# Designing a nanobody against an oxidoreductase C-terminal domain

The binder covers a largely hydrophobic surface of strands and aromatic-rich loops. This surface belongs to the target, an oxidoreductase C-terminal domain-containing protein from Actinomycetes.

Target sequence: MPWFWSDQFDLKLQIAGLWTGHDYYVVRGVPERESFSVLYYRDDDLMAVASVNAPSDYMVVRKALTQESTIRAEDARDVSVSLRELIRPLPGNVRRRRRRP

Starting nanobody (VHH): QVQLQESGGGLVQAGGSLRLSCAASGRNFTTVASGWFRQAPGKEREFVAAVIPPGGFTYNADSVKGRFTISRDNAKNTVSLQMNSLKPEDTAVYYCAAIVASDDTGLLSQYWGQGTQVTVSS

Predicted structure:
């Protein structure tokens, strides 16, 4: 259940990923307008997202976290570019297999 | 696992102030978000305010903007709600809520406190 605190109110909080060990974060969007995402990184590896009223960002990051993909922190701040356009494959020396259903 | 305990509720006259606190206890968890909700008799539970660490981003429902302030003390693992300029319409049971991640597994869980009564008399 990726969606929290949405019962009859304007706040939709969506969270994915692993929070332990992050060393910095990037804010995408405008917190004062109650629509934004916080992307969390460790050693430049994308680890997690918390999105407030920003379901598109959440879905992209959740997808990247479950696939061998990432989003560069320096690119994520620019809201004029969809996060979907910023997804990059992980560099090739990380051994990961596609999940088998 | 994680327990949330509210304190600070009570009876206050309109125009007055109260400060609610919520202490989180347990082991091996990291708080991802903290919030306050309330439920008046005969109404649905409604959102009041939230804070998202580590940046401390806060949000208030429109009905309490300018009057209520949520804050978090990471050292004490507590979240507080300063309620000023209270109105009879603020009368409700106030619930603390938290989204936490297990340090061991990373799994997200939501927890609620038992609630504390706030009554604002005219």
């Amino acid at each position: 259940m990726p969606w929290f605190w949405s019962d009859q109110f304007d706040l939709k909080l969506q969270i994915a990923g692993l929070w332990t060990g992050h060393d910095y974060y990037v804010v995408r969007g405008v917190p004062e307008r109650e629509s934004f995402s916080v992307l969390y990184y460790r050693d430049d590896d994308l680890m997690a997202v918390a999105s407030v009223n920003a379901p598109s960002d959440y879905m992209v990051v959740r997808k990247a976290l479950t696939q061998e993909s990432t989003i560069r922190a320096e690119d994520a701040r620019d809201v004029s570019v969809s996060l979907r356009e910023l997804i990059r494959p992980l560099p090739g020396n990380v051994r990961r297999r596609r999940r088998r259903p | 696992q994680v327990q949330l305990q509210e304190s600070g509720g009570g009876l206050v006259q309109a125009g007055g102030s109260l400060r609610l606190s919520c202490a989180a206890s347990g082991r091996n968890f990291t708080t991802v978000a903290s919030g306050w909700f309330r439920q008046a008799p005969g109404k649905e539970r409604e959102f009041v305010a939230a804070v998202i660490p580590p940046g401390g981003f806060t949000y208030n429902a429109d009905s309490v903007k300018g009057r209520f302030t949520i804050s978090r003390d990471n050292a004490k693992n507590t979240v507080s709600l300063q309620m000023n300029s209270l109105k009879p319409e603020d009368t409700a049971v106030y619930y603390c809520a938290a989204i936490v991640a297990s340090d061991d597994t990373g799994l997200l869980s939501q927890y609620w406190g038992q609630g504390t009564q706030v009554t604002v008399s005219s």

Structures and binding changes here all come from a model's predictions, and none is measured. Residues are numbered sequentially along each chain, without antibody numbering. Every substitution is in the binder, and each mutant is compared with the working design, the best so far.

## G55V, I99W and L108F

How do G55V, I99W and L108F alter the interaction?

Prediction: It is diminished, so the starting design stays.

In CDR2, V55 rests on target Y25. In CDR3, I99 touches target F4, W5 and I15, whereas W99 keeps only F4; F108 adds target W3. The pose shifts and CDR1 loses contacts, perhaps because the larger rings fit poorly.

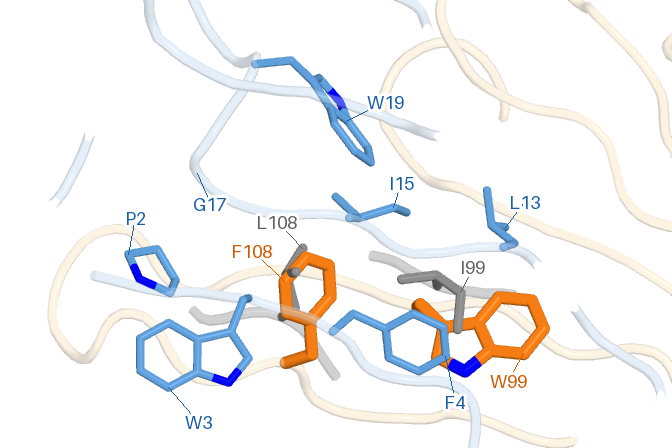
L108F and I99W near target W3, F4 and I15, with old side chains gray, new ones orange and target residues blue. Here and below, any dashes link polar atoms that lie close in one sampled model; the discussion ignores those that don't recur across predictions.

## Y59L and L107E

Would Y59L with L107E make the nanobody bind any differently?

Prediction: Yes, more strongly. This mutant becomes the working design.

In CDR2, leucine gives up tyrosine's hydrogen bond to the target P31 backbone and its contact with F36, but reaches target L11 and V52. This hydrophobic fit is the likelier contributor, since CDR3 position 107 makes no steady contact before or after.

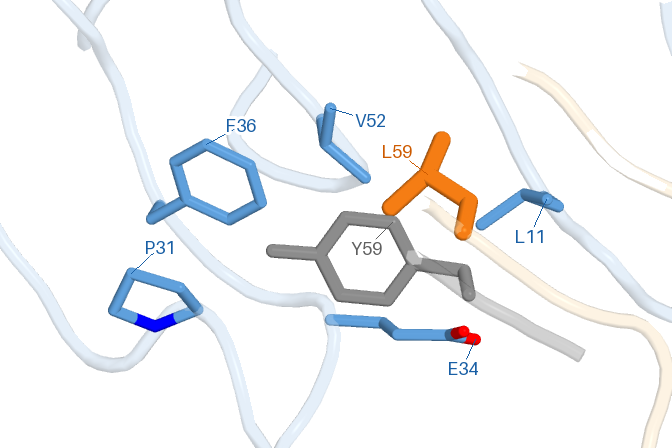
Y59L among target L11, P31, E34, F36 and V52.

## L59Y and I99L

If only improved binders are worth making, does L59Y with I99L qualify?

Prediction: It doesn't; binding drops sharply, and both are discarded.

The restored tyrosine trades target V52 for F36 without regaining its hydrogen bond. Binder positions 99 and 108 both lose target I15. Either substitution could be responsible.

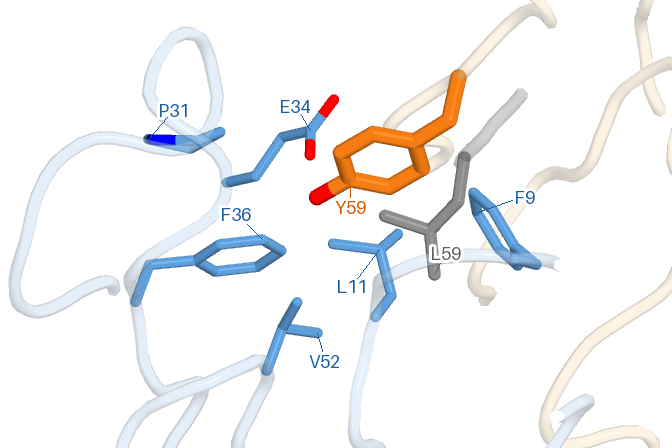
L59Y near target L11, E34, F36 and V52.

## V32I, A33V and D103R

Where does the V32I, A33V, D103R mutant land relative to the working design?

Prediction: Above it, and all three are carried forward.

In CDR1, A33 only brushes the target, while V33 meets target W5 and W19, plausibly filling space beside their rings. I32 loses target I15 and only grazes W19, and R103 in CDR3 skims the target loop around T20. The shifted pose adds hydrogen bonds from binder T31 to target W19 and binder N60 to target E34, so credit cannot be divided.

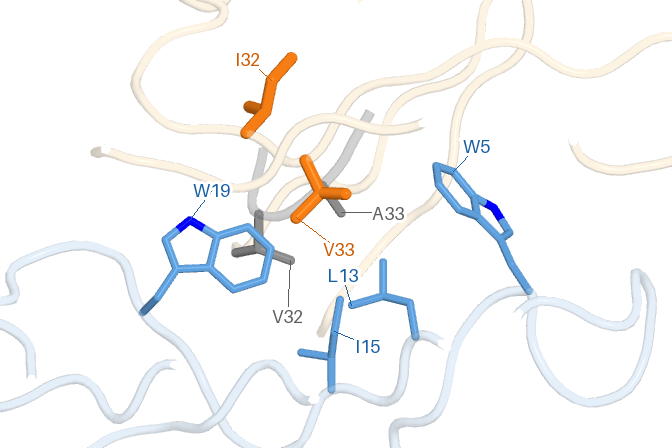
A33V and V32I beside target W5, L13, I15 and W19.

## I32F and S109I

Do I32F and S109I reduce affinity?

Prediction: No, it seems steady. The working design stays.

I32 and CDR3's S109 only graze target W19 and F4, respectively, and neither replacement makes steady contact. Added hydrophobic bulk apparently offers little without a partner.

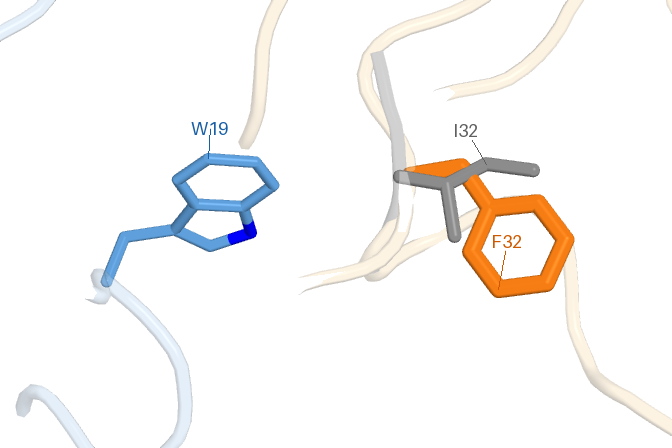
I32F near target W19.

## V33F and I99V

What do V33F and I99V do to the interaction?

Prediction: It is greatly diminished, so neither is kept.

F33 keeps target W5 and reaches L11 and L13, but both substituted positions lose target W19. The pose shifts and binder T31 loses its hydrogen bond. The ring may be too large here, though shortening position 99 could also matter.

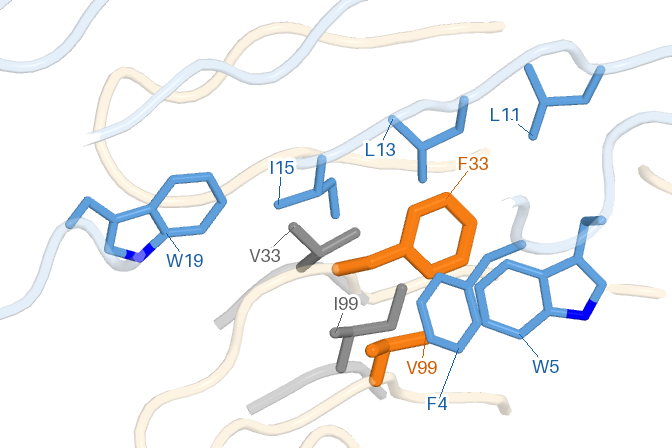
V33F and I99V near target F4, W5, L11, L13 and W19.

## S34G and P53L

Would S34G with P53L change how the nanobody binds?

Prediction: Yes, it binds more strongly and becomes the working design.

In CDR2, P53 touches target W19 and hydrogen-bonds through its backbone to Y40; L53 does neither. CDR1 position 34 has no steady contact either way. The benefit may be indirect, through added backbone freedom: in the shifted pose, binder I32, V33 and I52 gain target W19, L13 and A50, respectively, and binder P54 bonds to target Y40.

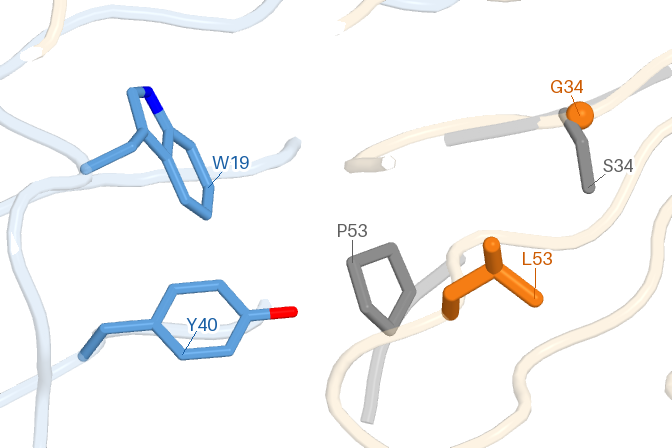
P53L and S34G, shown with target W19 and Y40.

## I52L and F57W

On a budget reserved for improvements, does I52L with F57W qualify?

Prediction: It doesn't; binding goes down, and the working design stands.

In CDR2, L52 keeps target A50 but loses L13, suggesting that branching matters. W57 touches the same target residues as F57 (Y25, V27, P31, F36 and V38), so its larger ring finds no new partner.

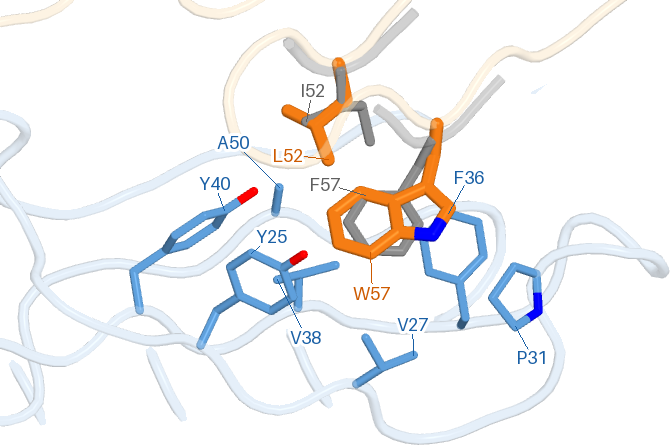
F57W and I52L near target Y25, V27, P31, F36, V38 and A50.

## A50K and P54Y

Where does the A50K, P54Y mutant land?

Prediction: Far below the working design, which stays.

CDR2's A50 only brushes target W5, whereas K50 forms a salt bridge with target E34. Y54 swaps the backbone hydrogen bond to target Y40 for a bond to W19. The pose moves, and binder V33 and F37 lose target W5. The new polar contacts apparently cannot repay the lost packing.

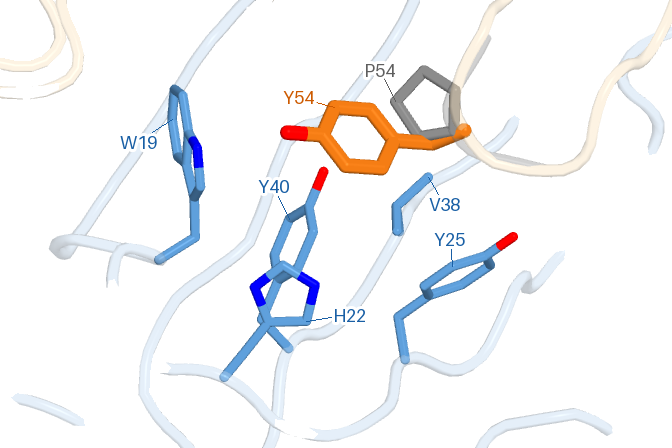
P54Y near target W19, Y25 and Y40, with the old binder laid onto the new pose.

## P54F, G55E and I99G

Do P54F, G55E and I99G reduce affinity?

Prediction: Yes, it seems to fall steeply. None is kept.

F54 loses the bond to target Y40, and G99 leaves target W5 with only a glancing contact. E55 lies against target Y25, which binder F57 loses. Replacing proline and glycine together may distort the CDR2 turn.

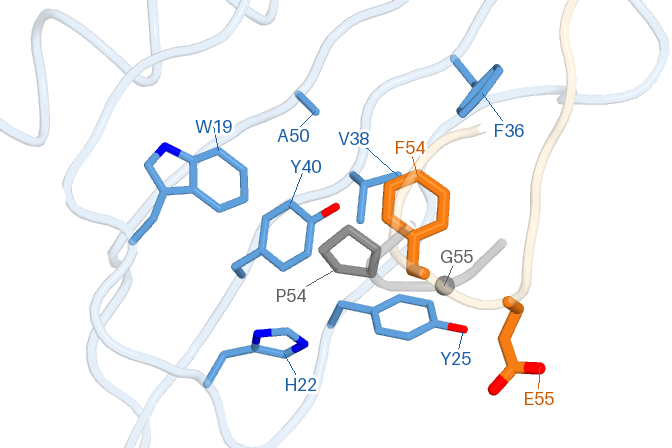
P54F and G55E near target W19, Y25 and Y40.

## I99K and A101I

How do I99K and A101I affect the interaction?

Prediction: It is greatly diminished, so both are dropped.

K99 keeps target W5 and adds W3, while CDR3's I101 reaches target L18 where alanine only grazed W19. Binder L108 loses target W19. A charge in this hydrophobic region may be costly, though uncharged replacements at 99 also appear in weaker mutants.

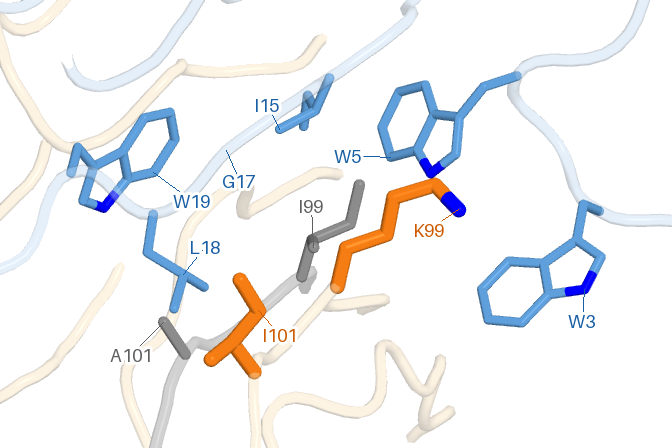
I99K and A101I near target W3, W5, L18 and W19.

## L59V and G106E

Would L59V with G106E bind any differently?

Prediction: No, essentially no differently. The working design is retained.

V59 preserves leucine's contacts with target E34 and V52, suggesting that a smaller aliphatic side chain suffices. In CDR3, G106 skims target W19 and T20, while E106 reaches L18; binder L108 loses target W19.

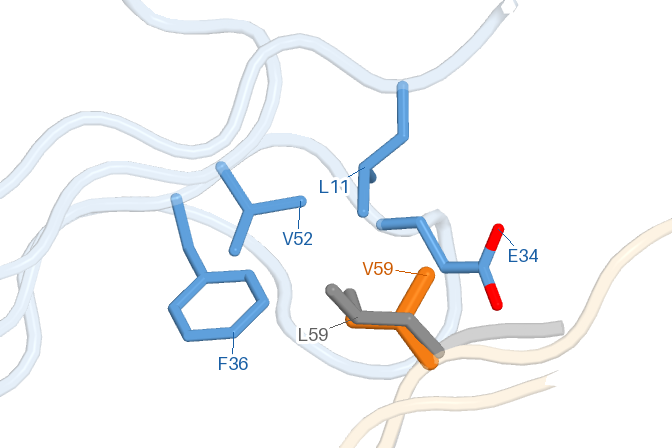
L59V among target L11, E34, F36 and V52.

## G55D and L59D

If a mutant must improve binding to earn its place, does G55D with L59D qualify?

Prediction: It doesn't; binding falls heavily, and it is set aside.

The model cannot place this mutant reliably, so its contacts are unknown. Aspartate at 59 would replace hydrophobic contact with target V52 by a negative charge near target E34, a plausible penalty. G55D, beside target Y25, may contribute.

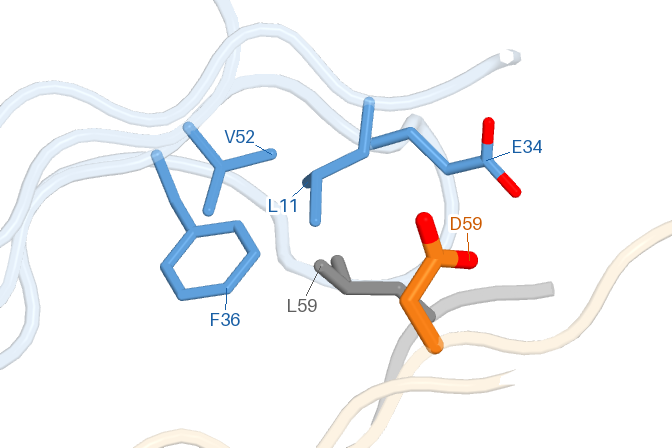
L59D, shown with target L11, E34, F36 and V52.

## I52M and I99L

Where does the I52M, I99L mutant land?

Prediction: Far below the working design, which is unchanged.

M52 trades target L13 and A50 for F36, and L99 trades target W5 for F4 and I15. Both remain hydrophobic, which suggests that shape matters as well.

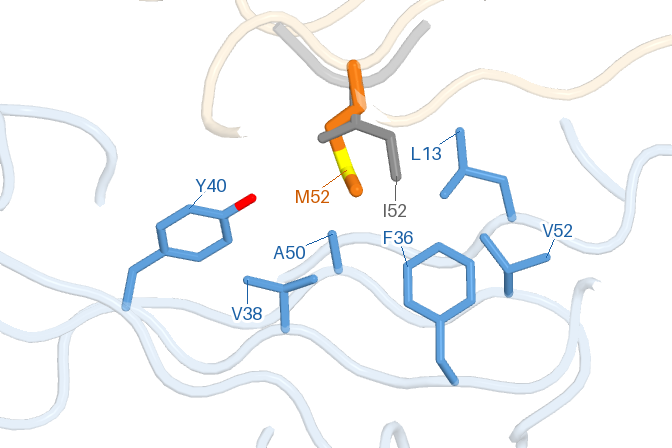
I52M near target L13, F36 and A50.

## G35R, L108F and Q110F

Do G35R, L108F and Q110F reduce affinity?

Prediction: Yes, it seems much lower, and none is carried forward.

Replacing a CDR1 glycine beside target W5, R35 contacts that ring and forms a salt bridge with target D7. In CDR3, F108 trades target I15 and W19 for W3 and L18, and F110 loses glutamine's hydrogen bond to W5. The pose shifts and binder V33 and F37 lose target W5, possibly through crowding.

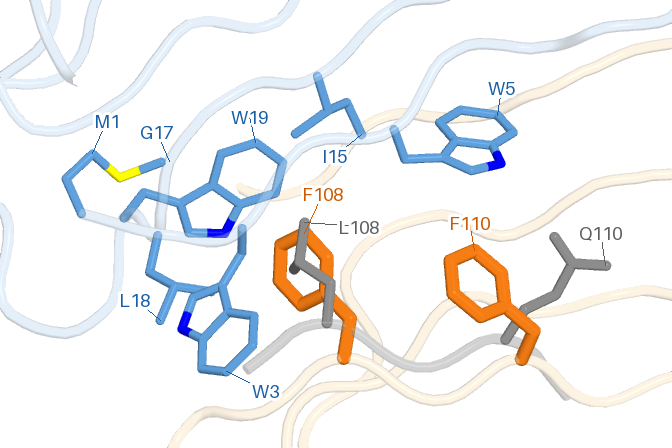
L108F and Q110F near target W3, W5, I15, L18 and W19.

## T58N and G106M

How do T58N and G106M alter the interaction?

Prediction: They leave it about the same, so the working design stays.

CDR2 position 58 loses only a faint contact with target E34. M106, like E106 earlier, reaches target L18 while binder L108 loses target W19, perhaps an even exchange.

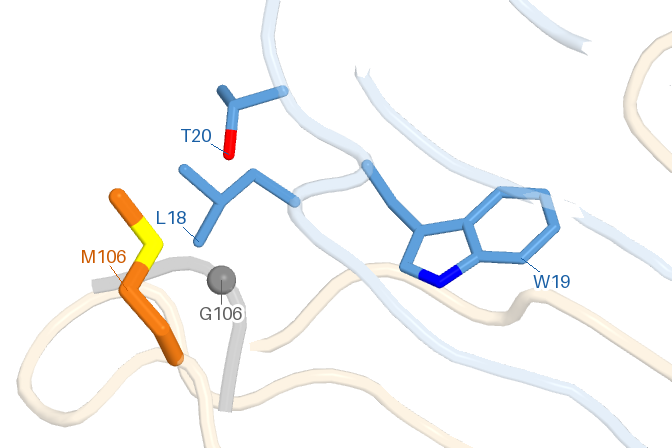
G106M near target L18, W19 and T20.

## I32L, V33F and P54T

Would I32L, V33F and P54T together change binding?

Prediction: Yes, it is much weaker, and all three are discarded.

L32 keeps target W19, and T54 still hydrogen-bonds to target Y40. However, F33 loses target W5, binder Q110 loses its bond to that residue, and binder I52 loses target L13 and A50. Disrupted hydrophobic packing is a likely cause.

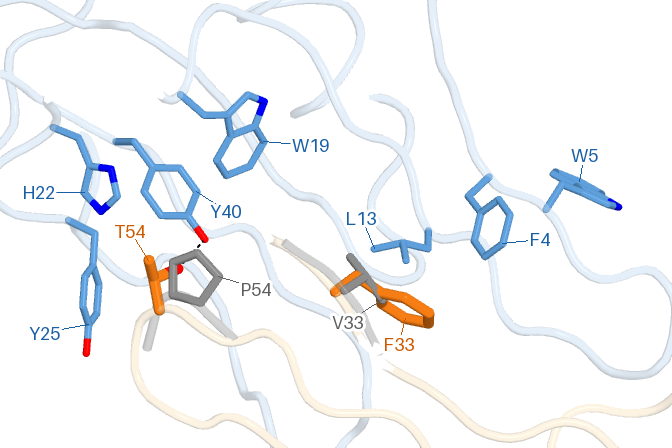
P54T and V33F near target W5, L13 and Y40.

## The final design

The best design carries V32I, A33V, S34G, P53L, Y59L, D103R and L107E. It is predicted to bind far better than the start, with a confidently modelled interface.

Final sequence: QVQLQESGGGLVQAGGSLRLSCAASGRNFTTIVGGWFRQAPGKEREFVAAVILPGGFTLNADSVKGRFTISRDNAKNTVSLQMNSLKPEDTAVYYCAAIVASRDTGELSQYWGQGTQVTVSS

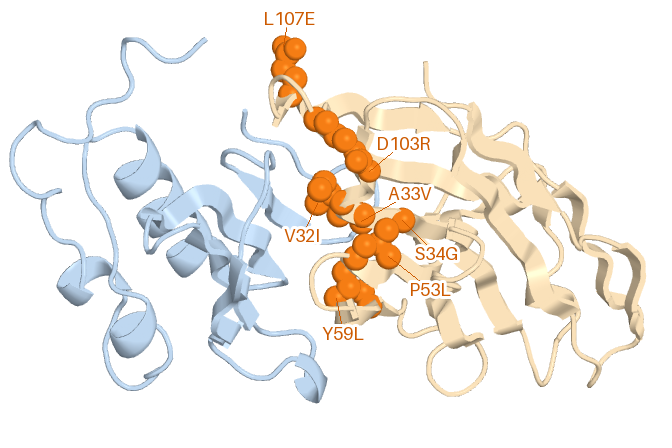
The final complex, target pale blue and binder pale orange, with side chains that differ from the start as orange spheres.

## What this target wants from a binder

The predictions favor closely fitted hydrophobic side chains, although grouped substitutions leave each position's share uncertain. Target W5 is central, surrounded by binder V33, F37, A97, I99 and Q110, which also hydrogen-bonds to it. Binder I32 and L108 cover target W19, and framework F37, R45, F47 and W112 meet target F9.

In CDR2, the predictions favor isoleucine at 52 against target L13 and A50, proline at 54 against Y40, glycine at 55, phenylalanine at 57 on the patch around F36, and leucine or valine at 59 against V52. Binder N60 and K65 supply polar contacts to target E34. Positions 58, 106 and 109 appear tolerant.

The predictions disfavor aromatic rings at binder positions 33, 54 and 108, acidic residues at 55 and 59, and every tested replacement of I99. Avoid gaining a salt bridge at the expense of the packing around target W5.